Reading a nanobody interface against a DUF3617 family protein

The most distinctive residue of this site is a lysine set in a strand and crowded by aromatic side chains of the binder. The target that carries it is a DUF3617 family protein from Pseudocitrobacter faecalis, and the sequence shown may be one domain of it. The binder is a nanobody of 112 residues. Every structure here is a computer model, and every effect on binding is an estimate drawn from such models; none of it has been tested by experiment.

Target sequence: MKRVKLAAIFAFTLAGSHSAMALDIQPGEWVRESTGKTTHVCYTEKMVAHLKKISPGNETTKEGCTNKYTKNTDTLLVNETICYKQDTKMHSVVEEKKISDTELRMNIKMDLESGGKKASFNTETVEKFVGKECSEASKGKAQK
Starting binder sequence: EVQLVESGGGLVQAGGSLRLSCVASGIFPLLPANAWYRQPPGNERDWVATISPKLINYADSVKGRFTVSRDNAKNTLYLQMNSLEPEDTATYYCWDYLGVIWGQGTLVTVSS

Backbone model:
């Protein structure tokens, strides 16, 4: 009797809590390539751990903008932002997709309106893993 | 999290020039659309300029005197301010539409 219930508890725990909860990014130094330019970024363990705490659907409103994550799976993180600021309206969708343990692709789609002028554009950035240790340059000025 | 740090403010005489910089860091540094705002002493923040790949727009009060630009490789937003007037005295802030975040500000004082 106890053995069957213990096995059911393990199966329930493994199945219920583990699936599709957060984009799986390997912590460390990554290089971004966009439009022939490269930059180095550090995805720290703290940043990666924070992704696991993001619950899709929660909205945050500040500064005339509404932001929410619409998806957070082990391969896909999607963020939507809508802003109204004085004479500017902005709507963006950012997708971060895991291609492999060493490759990510970020896609930004943005619609912008300012002073009656409209623009729409789409930007894709490829990110490649460099190594587990971040260089000082890749850490930037993130103090908090 | 994105952080924005402005620099280049200071005291300048009317008719002078300054170039402000805003350096971005974090996971989503300087996305395609950014802006400069300014806050005159005792007043609200006012829009100055917006920049994106296909749209640049200026407030009427600065058009022809200020130029906004970006260097995406350096994650840096610039504001070139020429023919400065005492009314341009303000704390200048950069803004990131996607990160929904302000910089800390840099003070510009234009003396007559």
């Amino acid at each position: 009797m106890k053995r069957v219930k213990l096995a059911a508890i393990f199966a329930f725990t493994l199945a219920g809590s583990h699936s599709a909860m957060a984009l799986d990014i390997q912590p460390g130094e990554w290089v971004r390539e966009s439009t022939g330019k490269t930059t180095h970024v550090c995805y720290t363990e703290k940043m990666v751990a924070h992704l696991k705490k993001i619950s899709p659907g929660n909205e945050t409103t500040k500064e005339g903008c509404t932001n929410k994550y619409t998806k957070n799976t082990d391969t896909l993180l999607v963020n939507e932002t809508i802003c109204y600021k004085q004479d500017t309206k902005m709507h963006s969708v950012v997708e971060e997709k895991k291609i492999s343990d060493t490759e990510l692709r970020m896609n930004i789609k943005m619609d912008l309106e300012s002073g009656g002028k409209k623009a729409s554009f789409n930007t894709e950035t490829v990110e490649k893993f460099v190594g587990k240790e971040c260089s000082e340059a890749s850490k930037g000025k993130a103090q908090k | 999290e994105v952080q924005l740090v402005e620099s280049g403010g200071g005291l300048v005489q009317a008719g002078g020039s300054l170039r402000l910089s805003c350096v971005a860091s974090g996971i989503f540094p300087l996305l395609p659309a950014n802006a400069w705002y300014r806050q005159p002493p005792g007043n609200e923040r006012d829009w100055v300029a917006t920049i994106s790949p296909k749209l640049i727009n200026y407030a009427d009060s600065v058009k022809g005197r200020f130029t906004v630009s970006r260097d995406n490789a350096k994650n840096t937003l610039y504001l070139q301010m020429n023919s400065l007037e005492p009314e341009d005295t303000a704390t200048y802030y950069c803004w990131d539409y996607l990160g929904v975040i302000w910089g800390q500000g840099t003070l510009v004082t234009v003396s007559s």

Residues are numbered sequentially along each chain as shown, so the nanobody numbers do not follow an antibody scheme. The lysine is K85 of the target. In the starting model the binder's Y37, W95 and W102 all packed against it, and W102 also hydrogen-bonded to the target's E63 close by. From there the site ran across a sheet rich in hydrophobic side chains, among them the target's M90, V94, M106, I108, M110 and L112. The binder met these with F28, P32 and A33 from CDR1 and with Y97 and L98 from CDR3. At the far edge lay a more polar and positively charged patch, S114, K117 and K118, with A119 and F121 beside it. The CDR2 residues L55 and N57 sat there. The variants below were each compared with the running best, which at the outset was the starting design.

The N57Y/Y97W mutations were predicted to compromise affinity for the target severely, and the starting design remained the running best. N57, in CDR2, had hydrogen-bonded to the target's S114; Y57 packed on K117 instead. In CDR3, W97 kept Y97's packing on T88 and M90 and added C83 and K85. The whole pose shifted, however. I27 lost its backbone hydrogen bond to R32, L55 lost L112 and S114, and the binder's K63 came close to the target's K117, a pairing of like charges that may have contributed. The two mutations cannot be separated here.

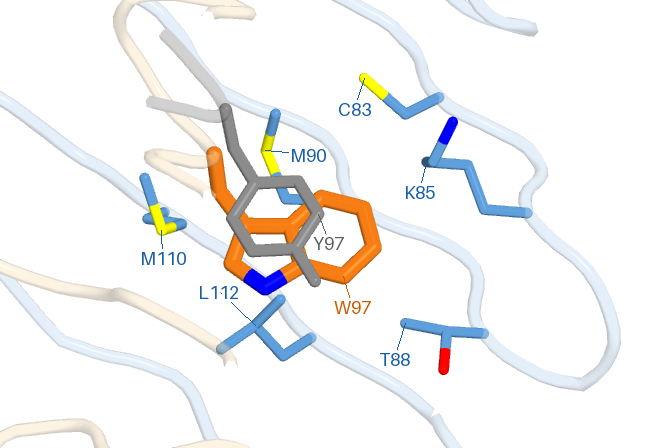
Close-up of Y97W, with the old side chain in gray, the new one in orange and the target's C83, K85, T88, M90, M110 and L112 in blue. Each close-up shows one of several predicted models, with close polar atoms joined by dashes; the text goes by what most predictions agree on, which may be fewer bonds.

It was through A33N that the binder was next modified, and its predicted affinity for the target fell steeply, so the running best was unchanged. A33, in CDR1, had placed its small methyl side chain against the target's M110. With N33 the modeling did not settle on a trustworthy arrangement, so there are no new contacts to read. A plausible reason is that asparagine is both larger and more polar than the alanine that had faced a methionine.

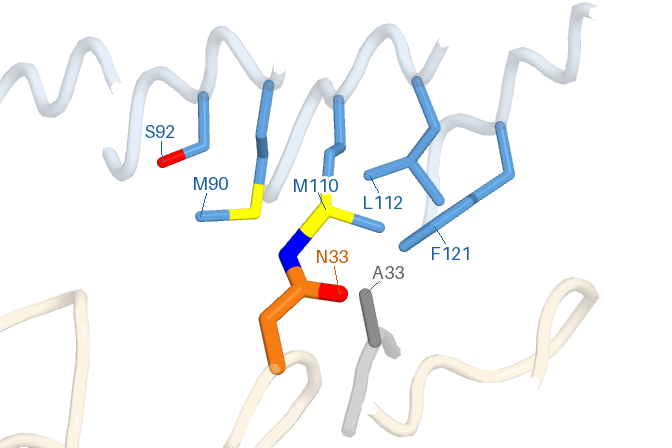
Close-up of A33N with the target's M90, S92, M110, L112 and F121.

Grafting L55H/Y97R onto the running best was predicted to loosen its grip on the target by a wide margin, and neither mutation was kept. L55 had packed along L112, S114, K117, K118 and A119, while Y97 had packed on T88 and M90. Neither H55 nor R97 could be placed with confidence. The likely trouble is that polar or charged groups replaced side chains that had been making hydrophobic contacts, although the pair does not show which change mattered more.

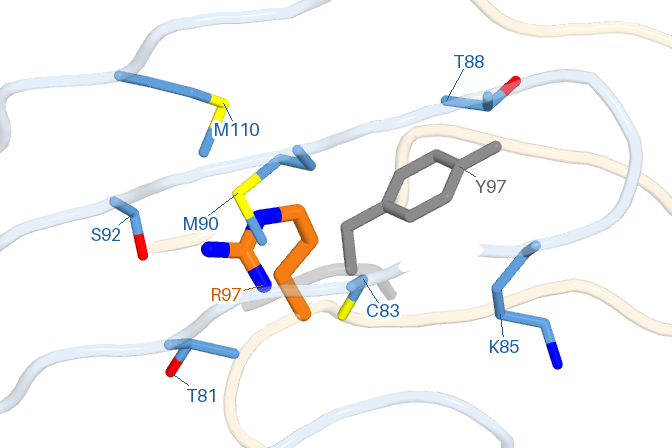
Close-up of Y97R, the variant laid onto the earlier design's pose, with the target's T81, C83, K85, T88, M90, S92 and M110.

Annotation for the binder: N57F, a change predicted to make it bind the target worse. The starting design stayed in place. N57's hydrogen bond to S114 disappeared, and F57 packed on L112 and S114. Its neighbor L55 meanwhile lost contact with S114, K117 and K118. Because this mutation was made alone, the loss belongs to position 57. Phenylalanine has no side-chain group able to replace the hydrogen bond, and its added packing probably did not make up for what was lost.

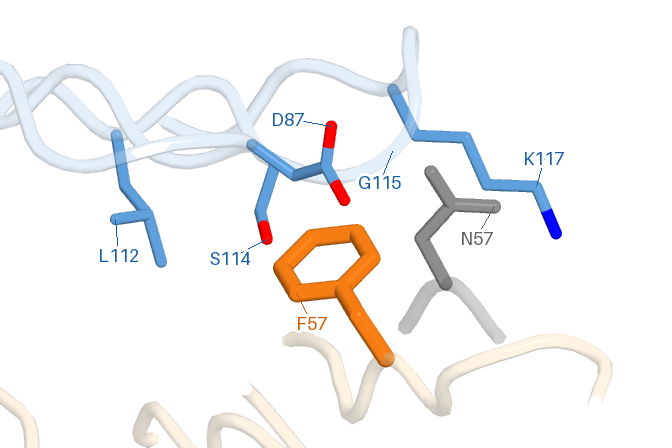
Close-up of N57F with the target's D87, L112, S114, G115 and K117.

The I56Q/L98W mutations were predicted to compromise affinity for the target, and the running best was not replaced. I56, in CDR2, had only grazed K117, and Q56 did the same. The visible change was in CDR3. L98 had packed on V94, whereas W98 made a backbone hydrogen bond to N67 and used its side chain to hydrogen-bond to and pack on N79. Elsewhere I27 lost M47 and L55 lost S114. The new polar contacts perhaps did not repay the lost hydrophobic ones, but the two mutations were not tested apart.

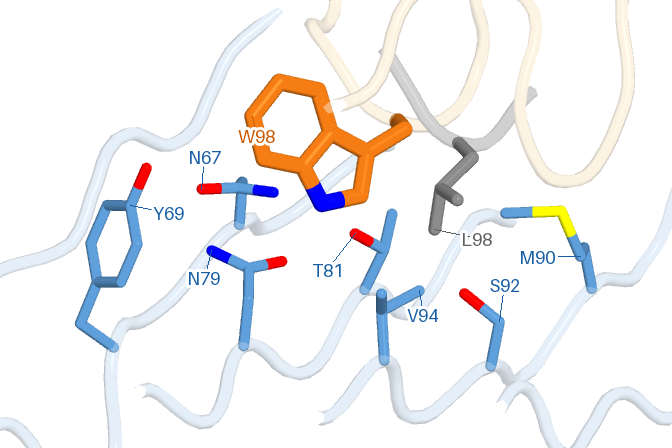
Close-up of L98W with the target's N67, Y69, N79, T81, M90, S92 and V94.

It was through T50L/Y97W that the binder was modified, and its predicted affinity for the target fell sharply, leaving the running best as it was. T50, in CDR2, had made only slight contact with T88 and L112, and Y97 had packed on T88 and M90. No reliable placement emerged for either new residue. Both replacements were bulkier than the originals, which may have been hard to fit. W97 had now appeared in two variants with large predicted losses, though each time with a partner that could share the blame.

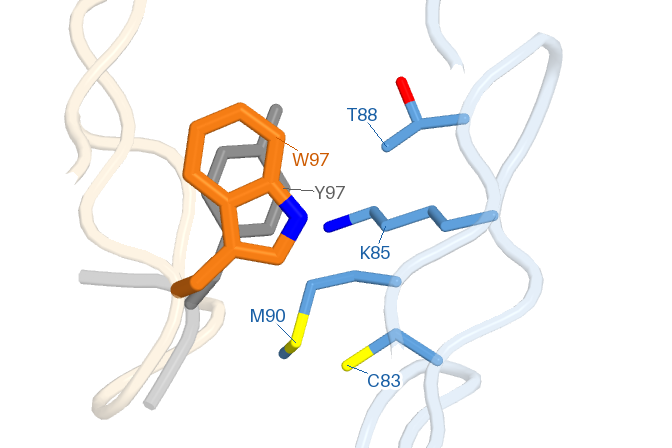
Close-up of Y97W with the target's C83, K85, T88 and M90.

Grafting P29T/L55I onto the running best was predicted to improve its grip on the target, and this pair became the new running best. P29, in CDR1, had packed on R32, while T29 held no lasting contact with the target. I55 kept L112, K117, K118 and A119 and gave up only S114. I27 gained E96, and Y37 and W47 each gained a hydrogen bond to D87, W47 in exchange for its backbone bond to Q86. Those new bonds to an acidic residue may have helped, but the credit cannot be divided between the two mutations.

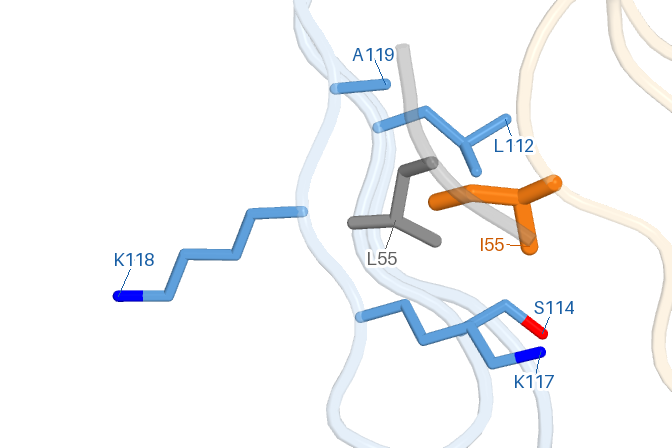
Close-up of L55I with the target's L112, S114, K117, K118 and A119.

Annotation for the binder: G26Y/N57L, changes predicted to make it bind the target far worse. The running best kept G26 and N57. G26 had lain lightly against M47, and N57 had hydrogen-bonded to S114. The model gave no dependable position for Y26 or L57. One likely difficulty is size, since a tyrosine had to fit where glycine has no side chain at all. L57 also could not have made the side-chain hydrogen bond, and the pair leaves the two effects mixed.

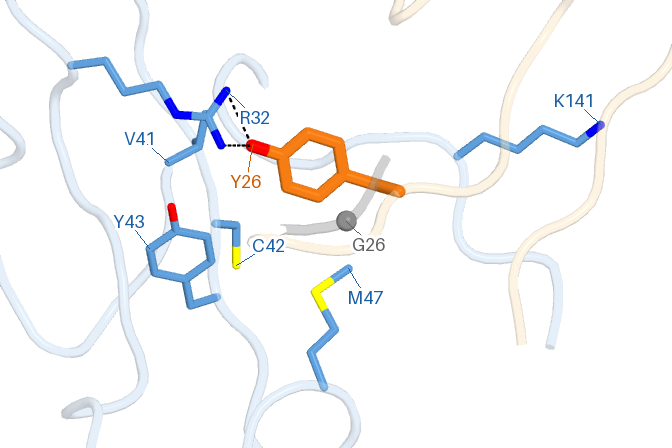
Close-up of G26Y with the target's R32, V41, C42, Y43, M47 and K141.

The Y97F mutation was predicted to spare affinity for the target, with about the same result as before, and the running best kept its tyrosine. In that design Y97 packed on C83, K85, T88 and M90 and hydrogen-bonded to D87 and T88. F97 lost both hydrogen bonds and kept all four packing contacts. I27 also lost E96, and V100 lost N67. The inference is that the aromatic ring does most of the work at this position and the hydroxyl adds little overall.

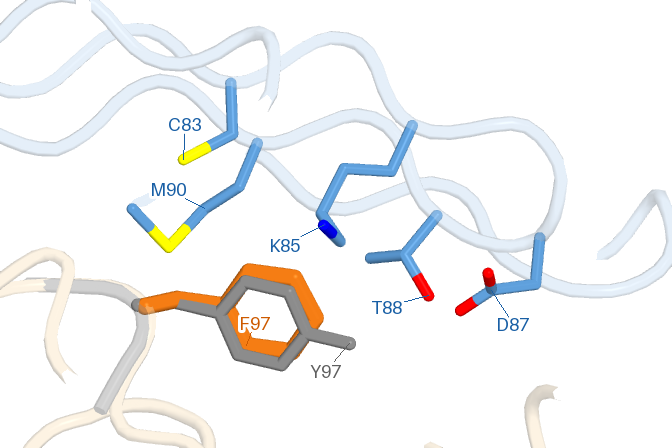
Close-up of Y97F with the target's C83, K85, D87, T88 and M90.

It was through K54L/V100T that the binder was modified, and its predicted affinity for the target fell, so the running best stood. L54, in CDR2, packed on A119 just as K54 had. In CDR3, V100 had packed on K62, C65 and N67, but T100 held only N67. L98 gained N79. Threonine is close to valine in size but more polar, which may have suited this spot less well. Even so, the pair does not prove that position 100 was the cause.

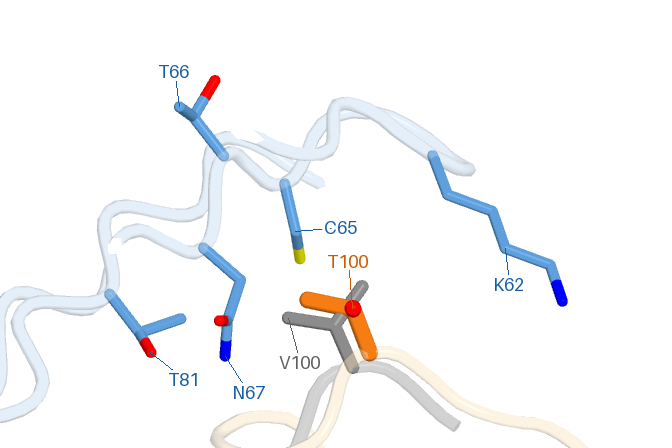
Close-up of V100T with the target's K62, C65, T66, N67 and T81.

Grafting S52L/I55E onto the running best was predicted to loosen its grip on the target, and neither change was carried forward. L52 still only brushed L112. I55 had packed on L112, K117, K118 and A119, yet E55 held no steady contact, even with two lysines nearby. T29 gained a hydrogen bond to R32, and L30 gained M106 and I108, while Y37 and W47 lost their hydrogen bonds to D87. Opposite charge alone apparently could not stand in for the lost hydrophobic packing.

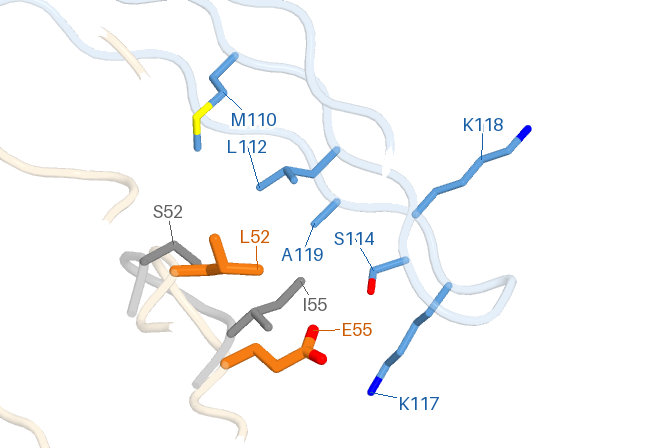
Close-up of I55E and S52L with the target's M110, L112, S114, K117, K118 and A119.

Annotation for the binder: V100S, a change predicted to make it bind the target worse. The valine was retained. V100's packing on K62, C65 and N67 shrank to C65 alone. S52 gained F121, N57 gained a hydrogen bond to the backbone of S114, and W102 gained K85, but Y37 and W47 lost their bonds to D87 and I27 lost E96. Serine is smaller and more polar than valine, which probably explains the thinner contact. This single mutation also strengthens the suspicion that T100 had done harm earlier.

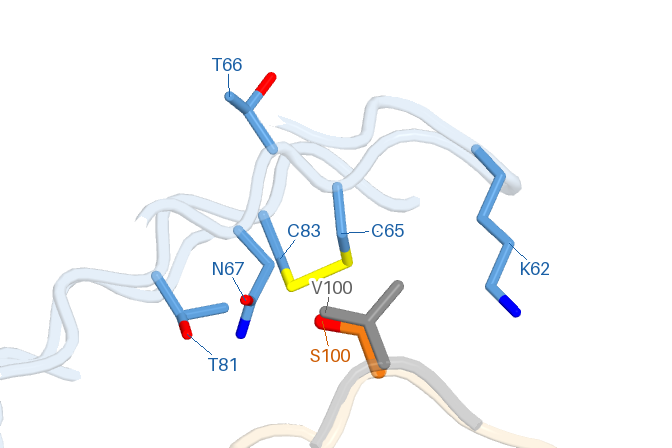
Close-up of V100S with the target's K62, C65, T66, N67, T81 and C83.

The I55L/Y97F mutations were predicted to boost affinity for the target, and together they became the new running best. L55, restored to its original identity, packed on L112, S114 and K117, regaining S114 but losing K118 and A119. F97 again kept C83, K85, T88 and M90 without the tyrosine's hydrogen bonds, and K54 lost A119. Since Y97F alone had made little difference in this same background, the gain probably depended on L55, by itself or in combination with F97. The contacts do not show why leucine would surpass isoleucine.

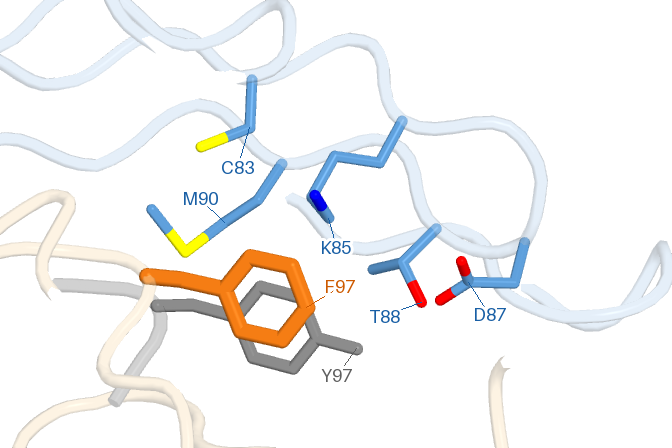
Close-up of Y97F with the target's C83, K85, D87, T88 and M90.

It was through T50G that the binder was modified, and its predicted affinity for the target fell by a large margin; the running best kept T50. The threonine had hydrogen-bonded to T88, and G50 had no steady contact. V23 gained G140, K54 gained a hydrogen bond to the backbone of S120, and W95 gained K62, while I27 lost M47 and L51 and W47 lost D87. Glycine has no side chain to make the missing bond, and that is the simplest explanation for the drop.

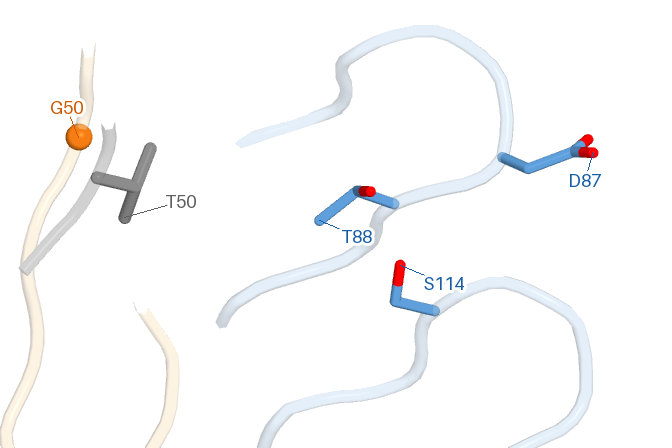
Close-up of T50G with the target's D87, T88 and S114.

Grafting P32V onto the running best was predicted to improve its grip on the target, and V32 was carried forward. P32, in CDR1, had packed on M90, S92 and M110, and V32 packed on the same three. V23 gained A142 and A33 gained L112, while N57 lost its hydrogen bond to the S114 side chain. Valine is hydrophobic and evidently suits this methionine-lined spot, but the contacts at position 32 do not explain why it should do better than proline.

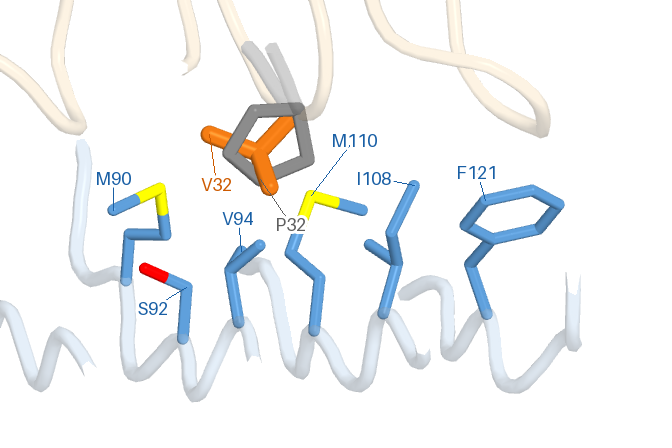
Close-up of P32V with the target's M90, S92, V94, I108, M110 and F121.

Annotation for the binder: F97E, a change predicted to make it bind the target far worse. The phenylalanine stayed. F97 had packed on C83, K85, T88 and M90; E97 packed on T81 and M90 and hydrogen-bonded to S92. Y37 gained a hydrogen bond to K85, W47 gained G115 and T50 gained a bond to S114, but V23 lost A142, F28 lost Y69 and L31 lost I108. The probable cause is that a charged side chain took the place of an aromatic ring in a largely packed site.

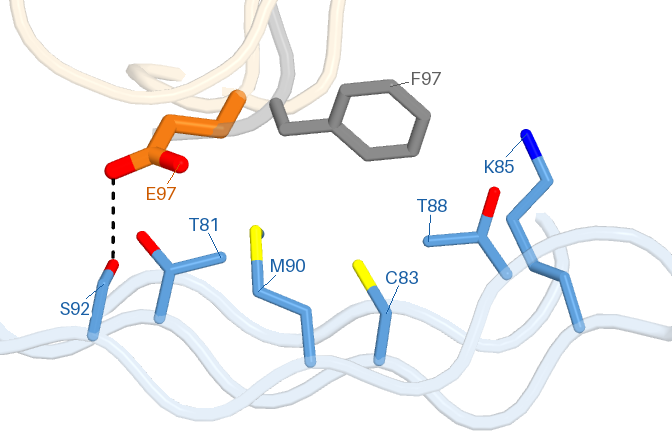
Close-up of F97E with the target's T81, C83, K85, T88, M90 and S92.

The N57R mutation was predicted to spare affinity for the target, scarcely moving it, and N57 was kept. The asparagine had hydrogen-bonded to the backbone of S114 and to K117, and had packed on K117. R57 formed a salt bridge with D87, hydrogen-bonded to S114, and packed on S114 and G115. Y37 gained a hydrogen bond to Q86 but lost both its bond to and its packing on D87, and A33 lost L112 as P53 gained M110. The new salt bridge was probably offset by these losses.

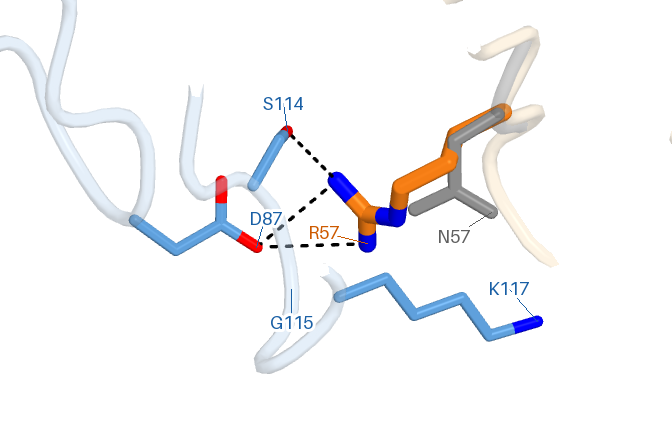
Close-up of N57R with the target's D87, S114, G115 and K117.

The overall best was therefore the starting design with P29T, P32V and Y97F, and with L55 back in its original form. It was predicted to bind far better than the start.

Best binder sequence: EVQLVESGGGLVQAGGSLRLSCVASGIFTLLVANAWYRQPPGNERDWVATISPKLINYADSVKGRFTVSRDNAKNTLYLQMNSLEPEDTATYYCWDFLGVIWGQGTLVTVSS

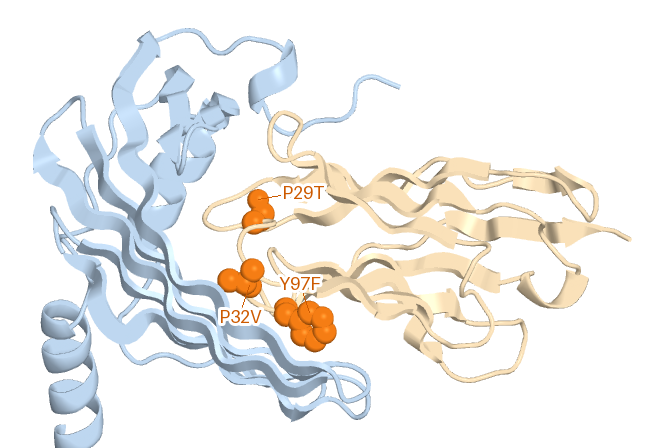
The whole final complex, with the target in pale blue, the binder in pale orange and the side chains that differ from the start as orange spheres.

What this target wants from a binder, as far as the predictions go, is a broad hydrophobic surface with a few well-placed polar contacts. Position 97 carries much of it. The predictions favor a phenylalanine or tyrosine ring over C83, K85, T88 and M90, and they speak strongly against glutamate. Arginine and tryptophan also went with large losses, but only alongside other changes. Nearby, V100 is favored over serine, and probably over threonine, for its packing on K62, C65 and N67. L98 is the safer choice beside V94, although tryptophan there was tried only with a partner.

In CDR1 the sheet favors small or medium hydrophobic side chains: alanine at 33, where asparagine was costly, and valine rather than proline at 32, facing M90 and M110. Threonine at 29 arrived with another change and touches little, so its own value is uncertain. Glycine at 26 is best left alone, with the same caution about a paired test.

In CDR2, position 55 wants an aliphatic side chain along L112 and K117. Leucine and isoleucine both appeared in improved designs, while histidine and glutamate appeared only in weaker ones, always with partners. T50 should keep its side chain, since glycine was costly. Position 57 favors a side chain that can hydrogen-bond near S114. Asparagine served well and arginine about equally, whereas phenylalanine weakened the design. Around K85, D87 and E63, the framework aromatics Y37, W47 and W102, together with W95 of CDR3, supply packing and hydrogen bonds worth preserving. Above all, the predictions advise against putting charge where the target offers a hydrophobic surface, and against assuming that one new salt bridge or hydrogen bond will pay for lost packing.